The target was a Lreu_0056 family protein from Limosilactobacillus reuteri: MTAQQSSSSNKAQEQSSSTSTASESNLSPQQLGTLVALYQDPDWFKEYLKDGIMYYGTEDGSGKEIAGYNYVTANGDPTSYIYFKQNGDDVTIKQVIPEGDESVAEASLHTKHITVSRLLSDYYVNQSQKDEVNGYADQLKPESQYQSDMENKN

The starting binder was a nanobody of 124 residues: QVQLVESGGGLVQPGGSLRLSCAASGFTVKYYVMAWFRQAPGKEREGVSWLFGASGYTTYVDSVKDRFTISRHNANNTVYLQMNMLKPEDTAIYYCAAGRPGFPGGLNVEFDYWGQGTQVTVSS

Backbone model:
């Protein structure tokens, strides 16, 4: 992880105002998904990540306002998806918020916005934070792994 | 082997309460969608309550809202249905069920595992 986390090169270059776009372009979907999940529900995310059931992927546009969004999910549970899409510094986050009388199928997607800049300033400043976020991102399983995991469940 | 074992059914007067238990083995309830279904004599089996394991979200069919509460105890791998203010129309065999979450991103849940059922009878 030397390209963005070398203390000598990253810090010197990232203080220039002309380098803010470069730091945004260095986030992988797994890193951005991790930052979004820590913002949305950090204790839940860490627990399920530790249990080995956090997955990431991309929604292929089977309809809907979430077409082309990335996501993280706990075990594919339909109530656990956090969808996110970056456009520049803006991150649009969508998540099901079920109401007491609604079925999950009828529940609306709640939309929030946050900036990559804010996520980085909250969670990705010192080396300990960077190591932590990168470690969590490395623990996310790709969606292709889910089918295999379910076939081997116990 | 996956097993779901219900208990706690019985005969109760209208307005009474019962707590059903569903002890699960062979899988972890925390990771599954857990549900209670019921089947009254001469009727189709119907869903009653659902608990989505990854989020903790619960939902209920309209007829039992505010009277029934689904809950779980992860340490002993057990799901409960607290049934209050029972009515004669709640009389049924109650079944515990467990389902896998759908993928990718669907709200579809297939219930693969079922208990044997426990009889609840509400009559004066």

Residues are numbered sequentially along each chain, without an antibody numbering scheme. All structures and effects on binding came from computational prediction, and none was measured.

The site centred on target residues A74 to T79, where a loop ran into a short helix. The nanobody's CDR2 lay against this stretch and reached toward target P98, E102 and V104. CDR1 met a helix carrying target E47, Y48 and D51, while CDR3 extended to another carrying Y146 and M150. Each candidate was built on the baseline, meaning the best design so far, which at first was the starting binder.

## Candidate 1: position 57

The substitution was Y to V at position 57 in CDR2. The tyrosine had packed on target T79, P98 and V104 and hydrogen-bonded to the backbone of E102. The predicted consequence for complex formation was negligible, and the baseline stood. Valine still reached T79 and P98 but gave up V104 and the hydrogen bond, suggesting that a smaller nonpolar group sufficed here.

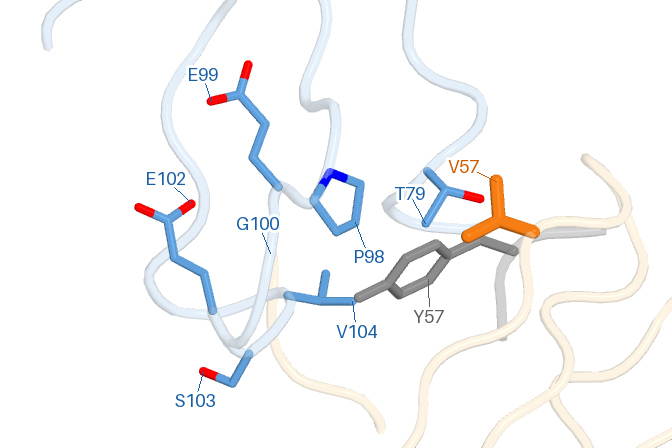
Y to V at position 57, with the old side chain gray, the new one orange, and target residues including T79, P98, E102 and V104 blue. The close-ups each come from a single predicted structure, whose polar contacts are dashed; the text follows the consensus of the predictions, so the two can differ.

## Candidate 2: positions 54 and 55

CDR2 received A to T at position 54 and S to I at position 55. The alanine had packed on target A74 and D77, its backbone hydrogen-bonding to W44 and D77. The serine had packed on and hydrogen-bonded to target T79. This variant was predicted to be a stronger binder and became the baseline.

T54 kept the alanine's contacts, added packing on target Y48 and formed a side-chain hydrogen bond to D77. I55 traded its hydrogen bond for packing across target W44, T79 and S80. Binder Y31 also gained contact with target Y48, while a few contacts lapsed, including the salt bridge from binder K30 to target D51. Fuller packing probably outweighed the losses, though neither substitution could be credited alone.

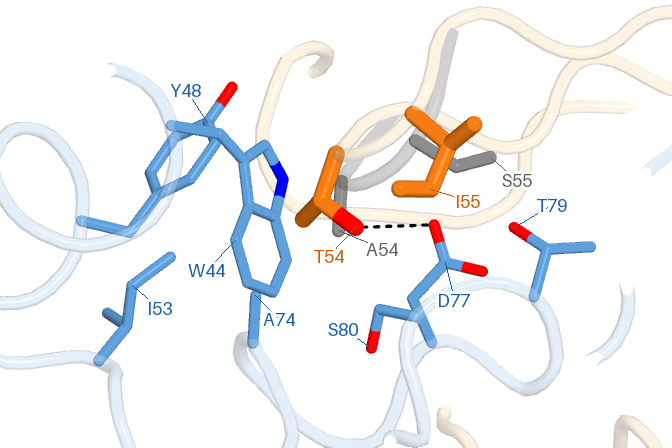
A to T at position 54 and S to I at position 55, with target W44, Y48, D77, T79 and S80.

## Candidate 3: positions 57 and 104

This candidate combined Y to F at position 57 with P to F at position 104 in CDR3. The tyrosine had packed on target P98 and V104 and bonded to the E102 backbone, while the proline had only grazed target E59, D60 and E143. The modelled consequence was weakened binding, so neither was kept. F57 retained the packing without the hydrogen bond, and F104 found no stable partner. Removing proline may have loosened CDR3, but the two effects were not separated.

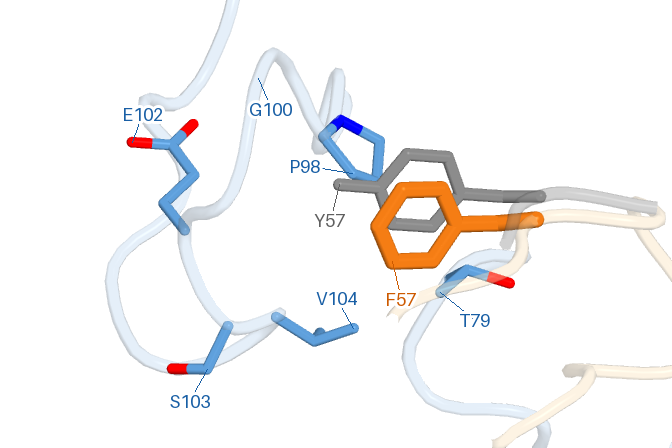
Y to F at position 57, near target P98, E102 and V104.

## Candidate 4: position 103

Next came F to W at position 103 in CDR3, where phenylalanine had rested on target Y146. The variant's predicted grip was about as tight as before, and the baseline was unchanged. Tryptophan only brushed target Y81 and Q147, so the larger ring seemed to be tolerated without adding anything useful.

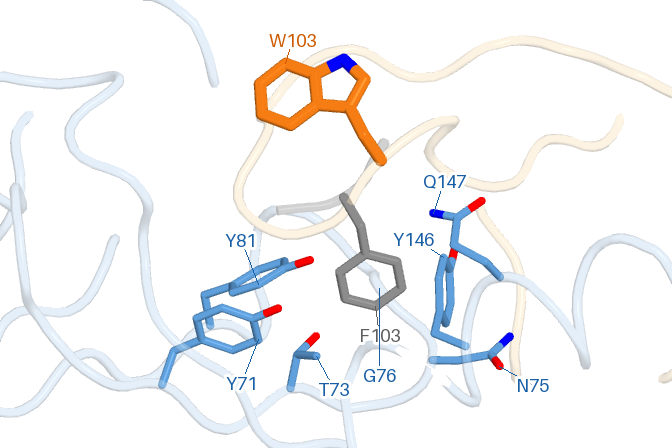
F to W at position 103, near target Y81, Y146 and Q147.

## Candidate 5: position 30

In CDR1, K to N at position 30 replaced a lysine that had formed a salt bridge with target E47 and packed on Y48. The computed effect on complex formation was a loss, and lysine stayed. Asparagine made only glancing contact with Y48. Being short and neutral, it probably lacked both the reach and the charge that this acidic helix suited.

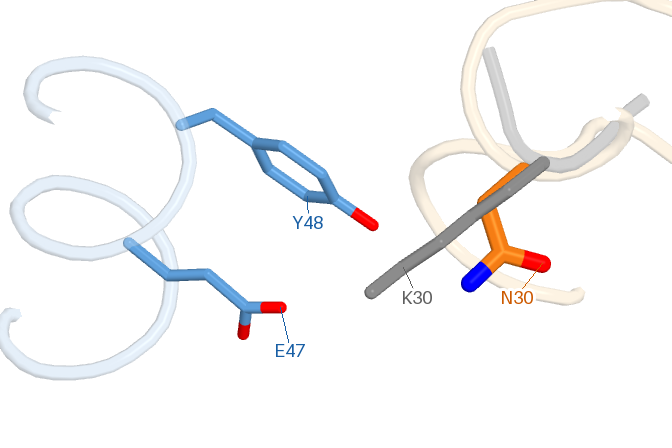
K to N at position 30, beside target E47 and Y48.

## Candidate 6: positions 57 and 103

Y to D at position 57 was paired with F to L at position 103. The tyrosine had contacted target P98, V104 and the E102 backbone, and the phenylalanine had contacted Y146. The variant was predicted to bind far more weakly than the baseline and was dropped. No reliable bound arrangement emerged. Aspartate may have been unwelcome on a nonpolar patch beside acidic residues, or leucine may have been a poor replacement for a ring.

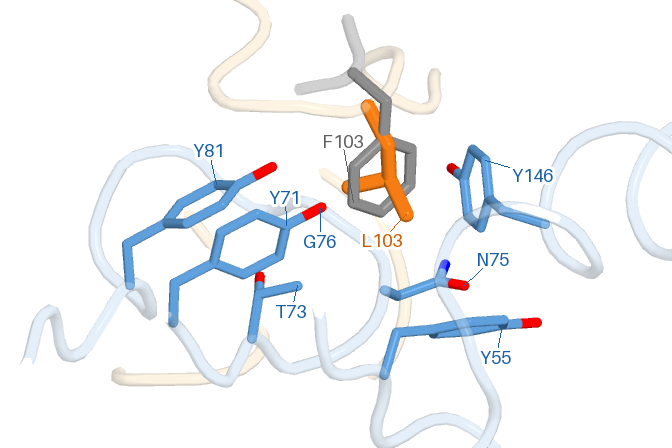
F to L at position 103, near target N75, Y81 and Y146.

## Candidate 7: positions 53 and 104

The substitutions were G to K at position 53 in CDR2 and P to I at position 104. The glycine backbone had hydrogen-bonded to target D77, and the proline had lightly touched E59, D60 and E143. The predicted consequence was greatly weakened binding, and both were discarded. The complex could not be modelled with confidence. Glycine allows close approach and proline restricts the backbone, so either replacement could have disturbed a loop.

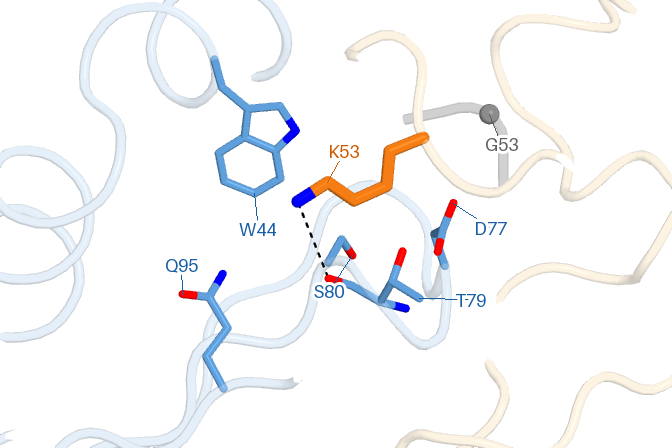
G to K at position 53, near target W44, D77 and T79.

## Candidate 8: positions 54 and 57

This candidate carried T to N at position 54 and Y to N at position 57. The threonine had sat against target Y48, A74 and D77, bonding to W44 and D77, while the tyrosine had contacted P98, V104 and E102. The expected grip was much looser, so the baseline held. The model found no dependable placement for the binder. Polar amides may have packed poorly at either position.

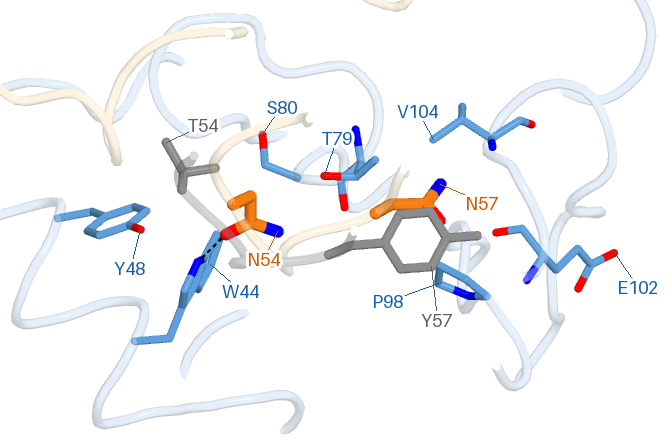
T to N at position 54 and Y to N at position 57, with target W44, Y48, P98 and V104.

## Candidate 9: positions 54 and 103

T to R at position 54 accompanied F to W at position 103. The threonine had nestled among target W44, Y48, A74 and D77, and the phenylalanine had lain on Y146. The prediction for complex formation was a large loss, and the pair was rejected. No trustworthy complex was obtained. Since W103 alone had been neutral, arginine was the likely cause, probably being too bulky despite the opposite charge on D77.

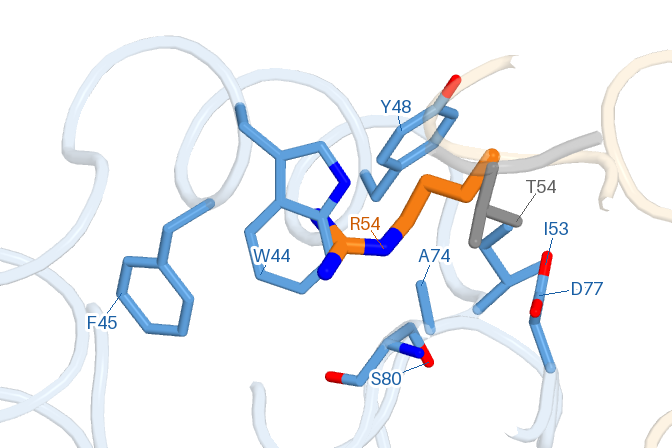
T to R at position 54, laid onto the baseline's pose among target W44, Y48, A74 and D77.

## Candidate 10: position 52

The substitution was F to L at position 52 in CDR2, whose ring had covered target D77, P78, T79 and V104. This variant was computed to be a much weaker binder, and phenylalanine was retained. Its position on the target was uncertain. Leucine is also hydrophobic, so the ring's breadth and flat shape were probably what mattered.

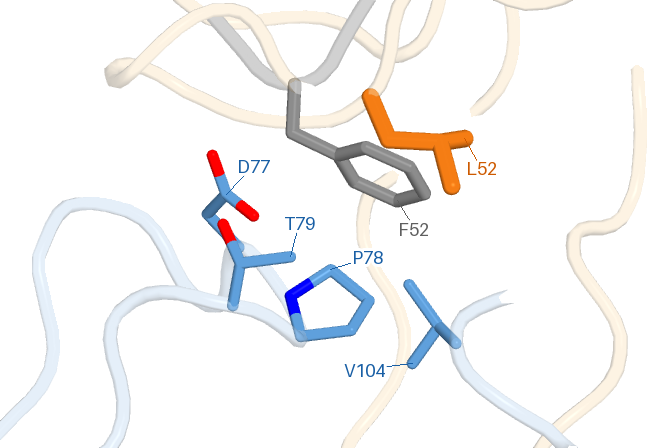
F to L at position 52, against target D77, P78, T79 and V104.

## Candidate 11: position 103

F to Y at position 103 added a hydroxyl to the ring that had packed on target Y146. The modelled consequence was strengthened binding, and this became the baseline. The tyrosine itself only skimmed target Y146 and Q147, but its neighbours gained contacts. Binder R100 hydrogen-bonded to target N75, the binder P101 backbone bonded to target Y146, and binder P104 packed on target E143. The benefit therefore seemed indirect, perhaps from a better seating of CDR3.

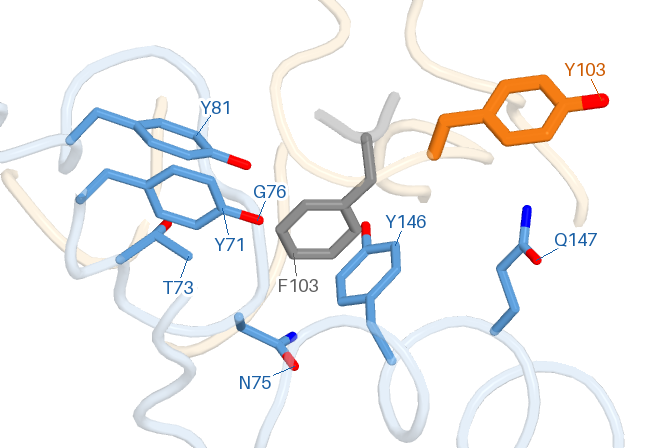
F to Y at position 103, near target N75, Y146 and Q147.

## Candidate 12: position 101

In CDR3, P to F at position 101 replaced a proline that had packed on target G76 and P78, with a backbone hydrogen bond to Y146. The predicted grip was far looser, and the substitution was not kept. Phenylalanine preserved those contacts and added target D77, while binder R100 lost its bond to target N75. The bulky ring may have shifted the loop, although the contacts hardly explained so large a decline.

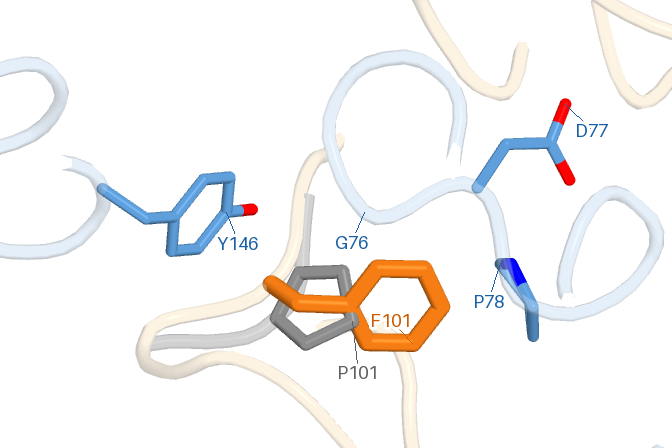
P to F at position 101, with target G76, D77, P78 and Y146.

## Candidate 13: position 100

R to E at position 100 reversed a charge in CDR3. The arginine had hydrogen-bonded to target N75 and packed on N75, Y146 and M150. The computed effect on complex formation was a severe loss, so arginine remained. No convincing bound structure resulted. Glutamate probably fell short of those partners and may have been repelled by nearby target D149.

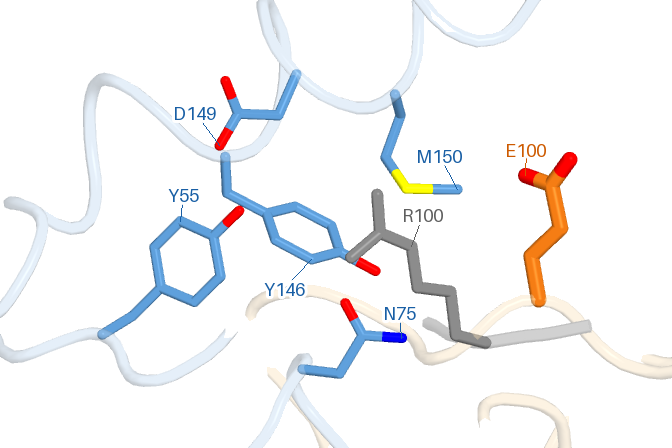
R to E at position 100, near target N75, Y146, D149 and M150.

## Candidate 14: positions 54 and 107

T to V at position 54 came with L to I at position 107 in CDR3. The threonine had packed on target Y48, A74 and D77, with its hydroxyl bonded to D77, while the leucine had just grazed P78 and V104. The variant was predicted to bind much more weakly and was set aside. It had no reliable pose. Valine lacks the hydroxyl and isoleucine branches closer to the backbone than leucine does, so either could have contributed.

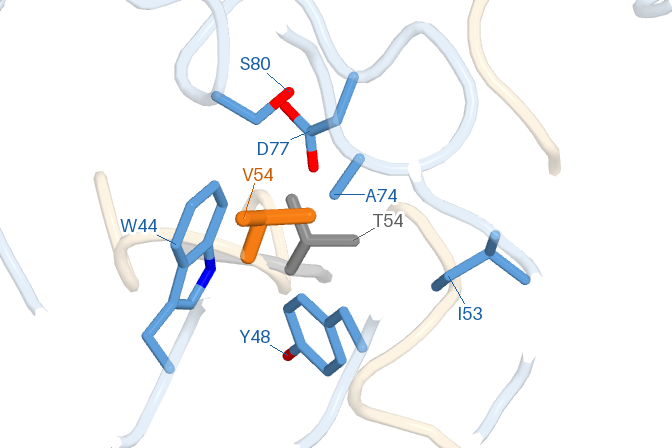
T to V at position 54, among target W44, Y48, A74 and D77.

## Candidate 15: positions 31 and 104

This candidate joined Y to F at position 31 in CDR1 with P to F at position 104. The tyrosine had packed on target Y48, D51 and I53, bonding to D51 by its hydroxyl and to N75 by its backbone. The proline by now rested on target E143 and Y146. The expected consequence was sharply weakened binding, and the baseline stood. The model could not place the binder confidently. Loss of the hydroxyl, of the proline, or of both could have been responsible.

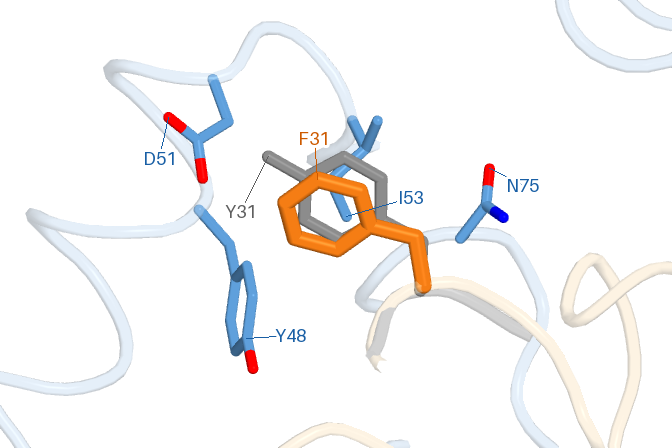
Y to F at position 31, laid onto the baseline's pose beside target Y48, D51, I53 and N75.

## Candidate 16: position 109

The substitution was V to P at position 109 in CDR3, where valine had lightly touched target P78. The modelled grip was much looser, so valine stayed. Proline made no consistent target contact. Binder R100 lost its bond to target N75, and binder P104 left target E143 and Y146. New contacts, including a salt bridge from binder K65 to target D101, did not compensate. Proline's rigid backbone probably reshaped CDR3.

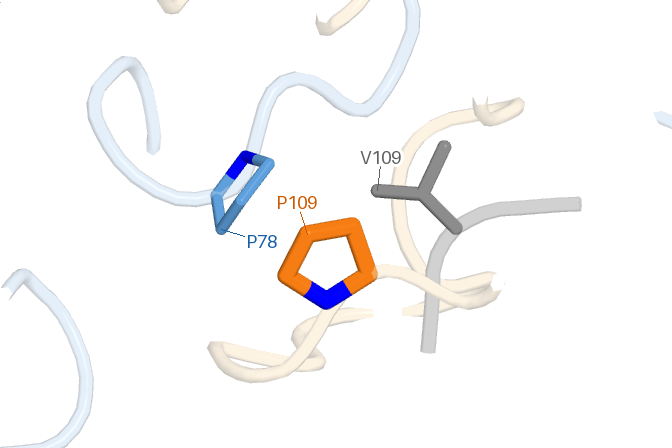
V to P at position 109, beside target P78.

## Candidate 17: position 101

P to T at position 101 replaced the proline that had lain on target G76 and P78 and bonded to Y146 through its backbone. The predicted effect on complex formation was a gain, and this became the baseline.

Threonine kept those contacts. Its backbone and side chain both hydrogen-bonded to the backbone of target G76, and its side chain also bonded to target Y81 and Y146. Binder Y31, V33 and G105 gained contacts with target N75, P78 and Y83, respectively. Unlike proline, threonine offers a backbone NH and a hydroxyl, and unlike phenylalanine it is compact, which probably suited this polar niche.

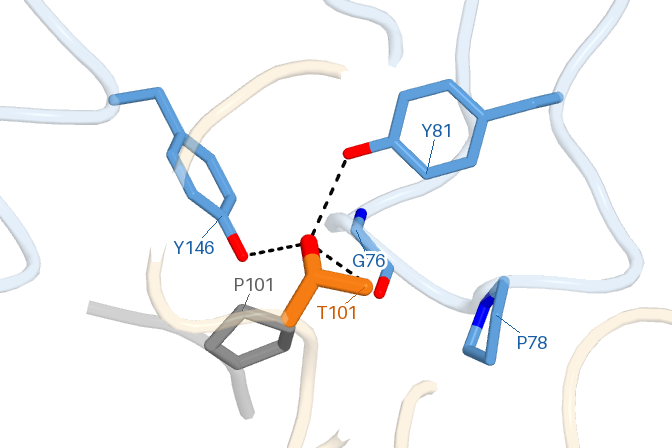
P to T at position 101, with target G76, P78, Y81 and Y146.

## What the predictions favored

The best design was candidate 17: QVQLVESGGGLVQPGGSLRLSCAASGFTVKYYVMAWFRQAPGKEREGVSWLFGTIGYTTYVDSVKDRFTISRHNANNTVYLQMNMLKPEDTAIYYCAAGRTGYPGGLNVEFDYWGQGTQVTVSS

It carried A to T at position 54, S to I at position 55, P to T at position 101 and F to Y at position 103. Its interface was modelled confidently, and it was predicted to bind far better than the starting binder.

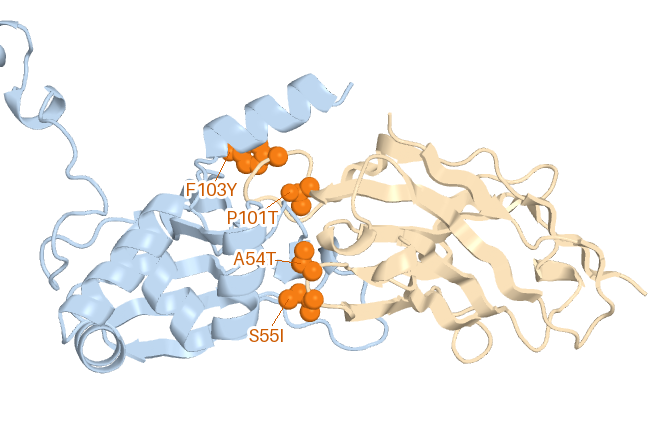
The whole final complex, with the target pale blue, the binder pale orange and the side chains that differ from the start as orange spheres.

The predictions favored a binder that gripped target G76 to T79 with both CDR2 and CDR3. That meant a broad aromatic ring at binder position 52 and a compact hydrogen-bonding residue at 101. Threonine at 54 with isoleucine at 55 was favored as a pair, near target W44 and D77. On the flanks, long positive side chains suited binder positions 30 and 100, facing target E47 and N75, respectively. Tyrosine was the best ring tried at 103, apparently through its effect on the loop, while 57 tolerated a smaller nonpolar group.

The predictions argued against bulk at binder positions 54 and 101, leucine at 52, asparagine at 30, negative charge at 100 and proline at 109. Binder Y31, G53, P104 and L107 were replaced only in paired substitutions, all predicted to weaken binding, so keeping them was the cautious choice, although their individual importance remained unresolved.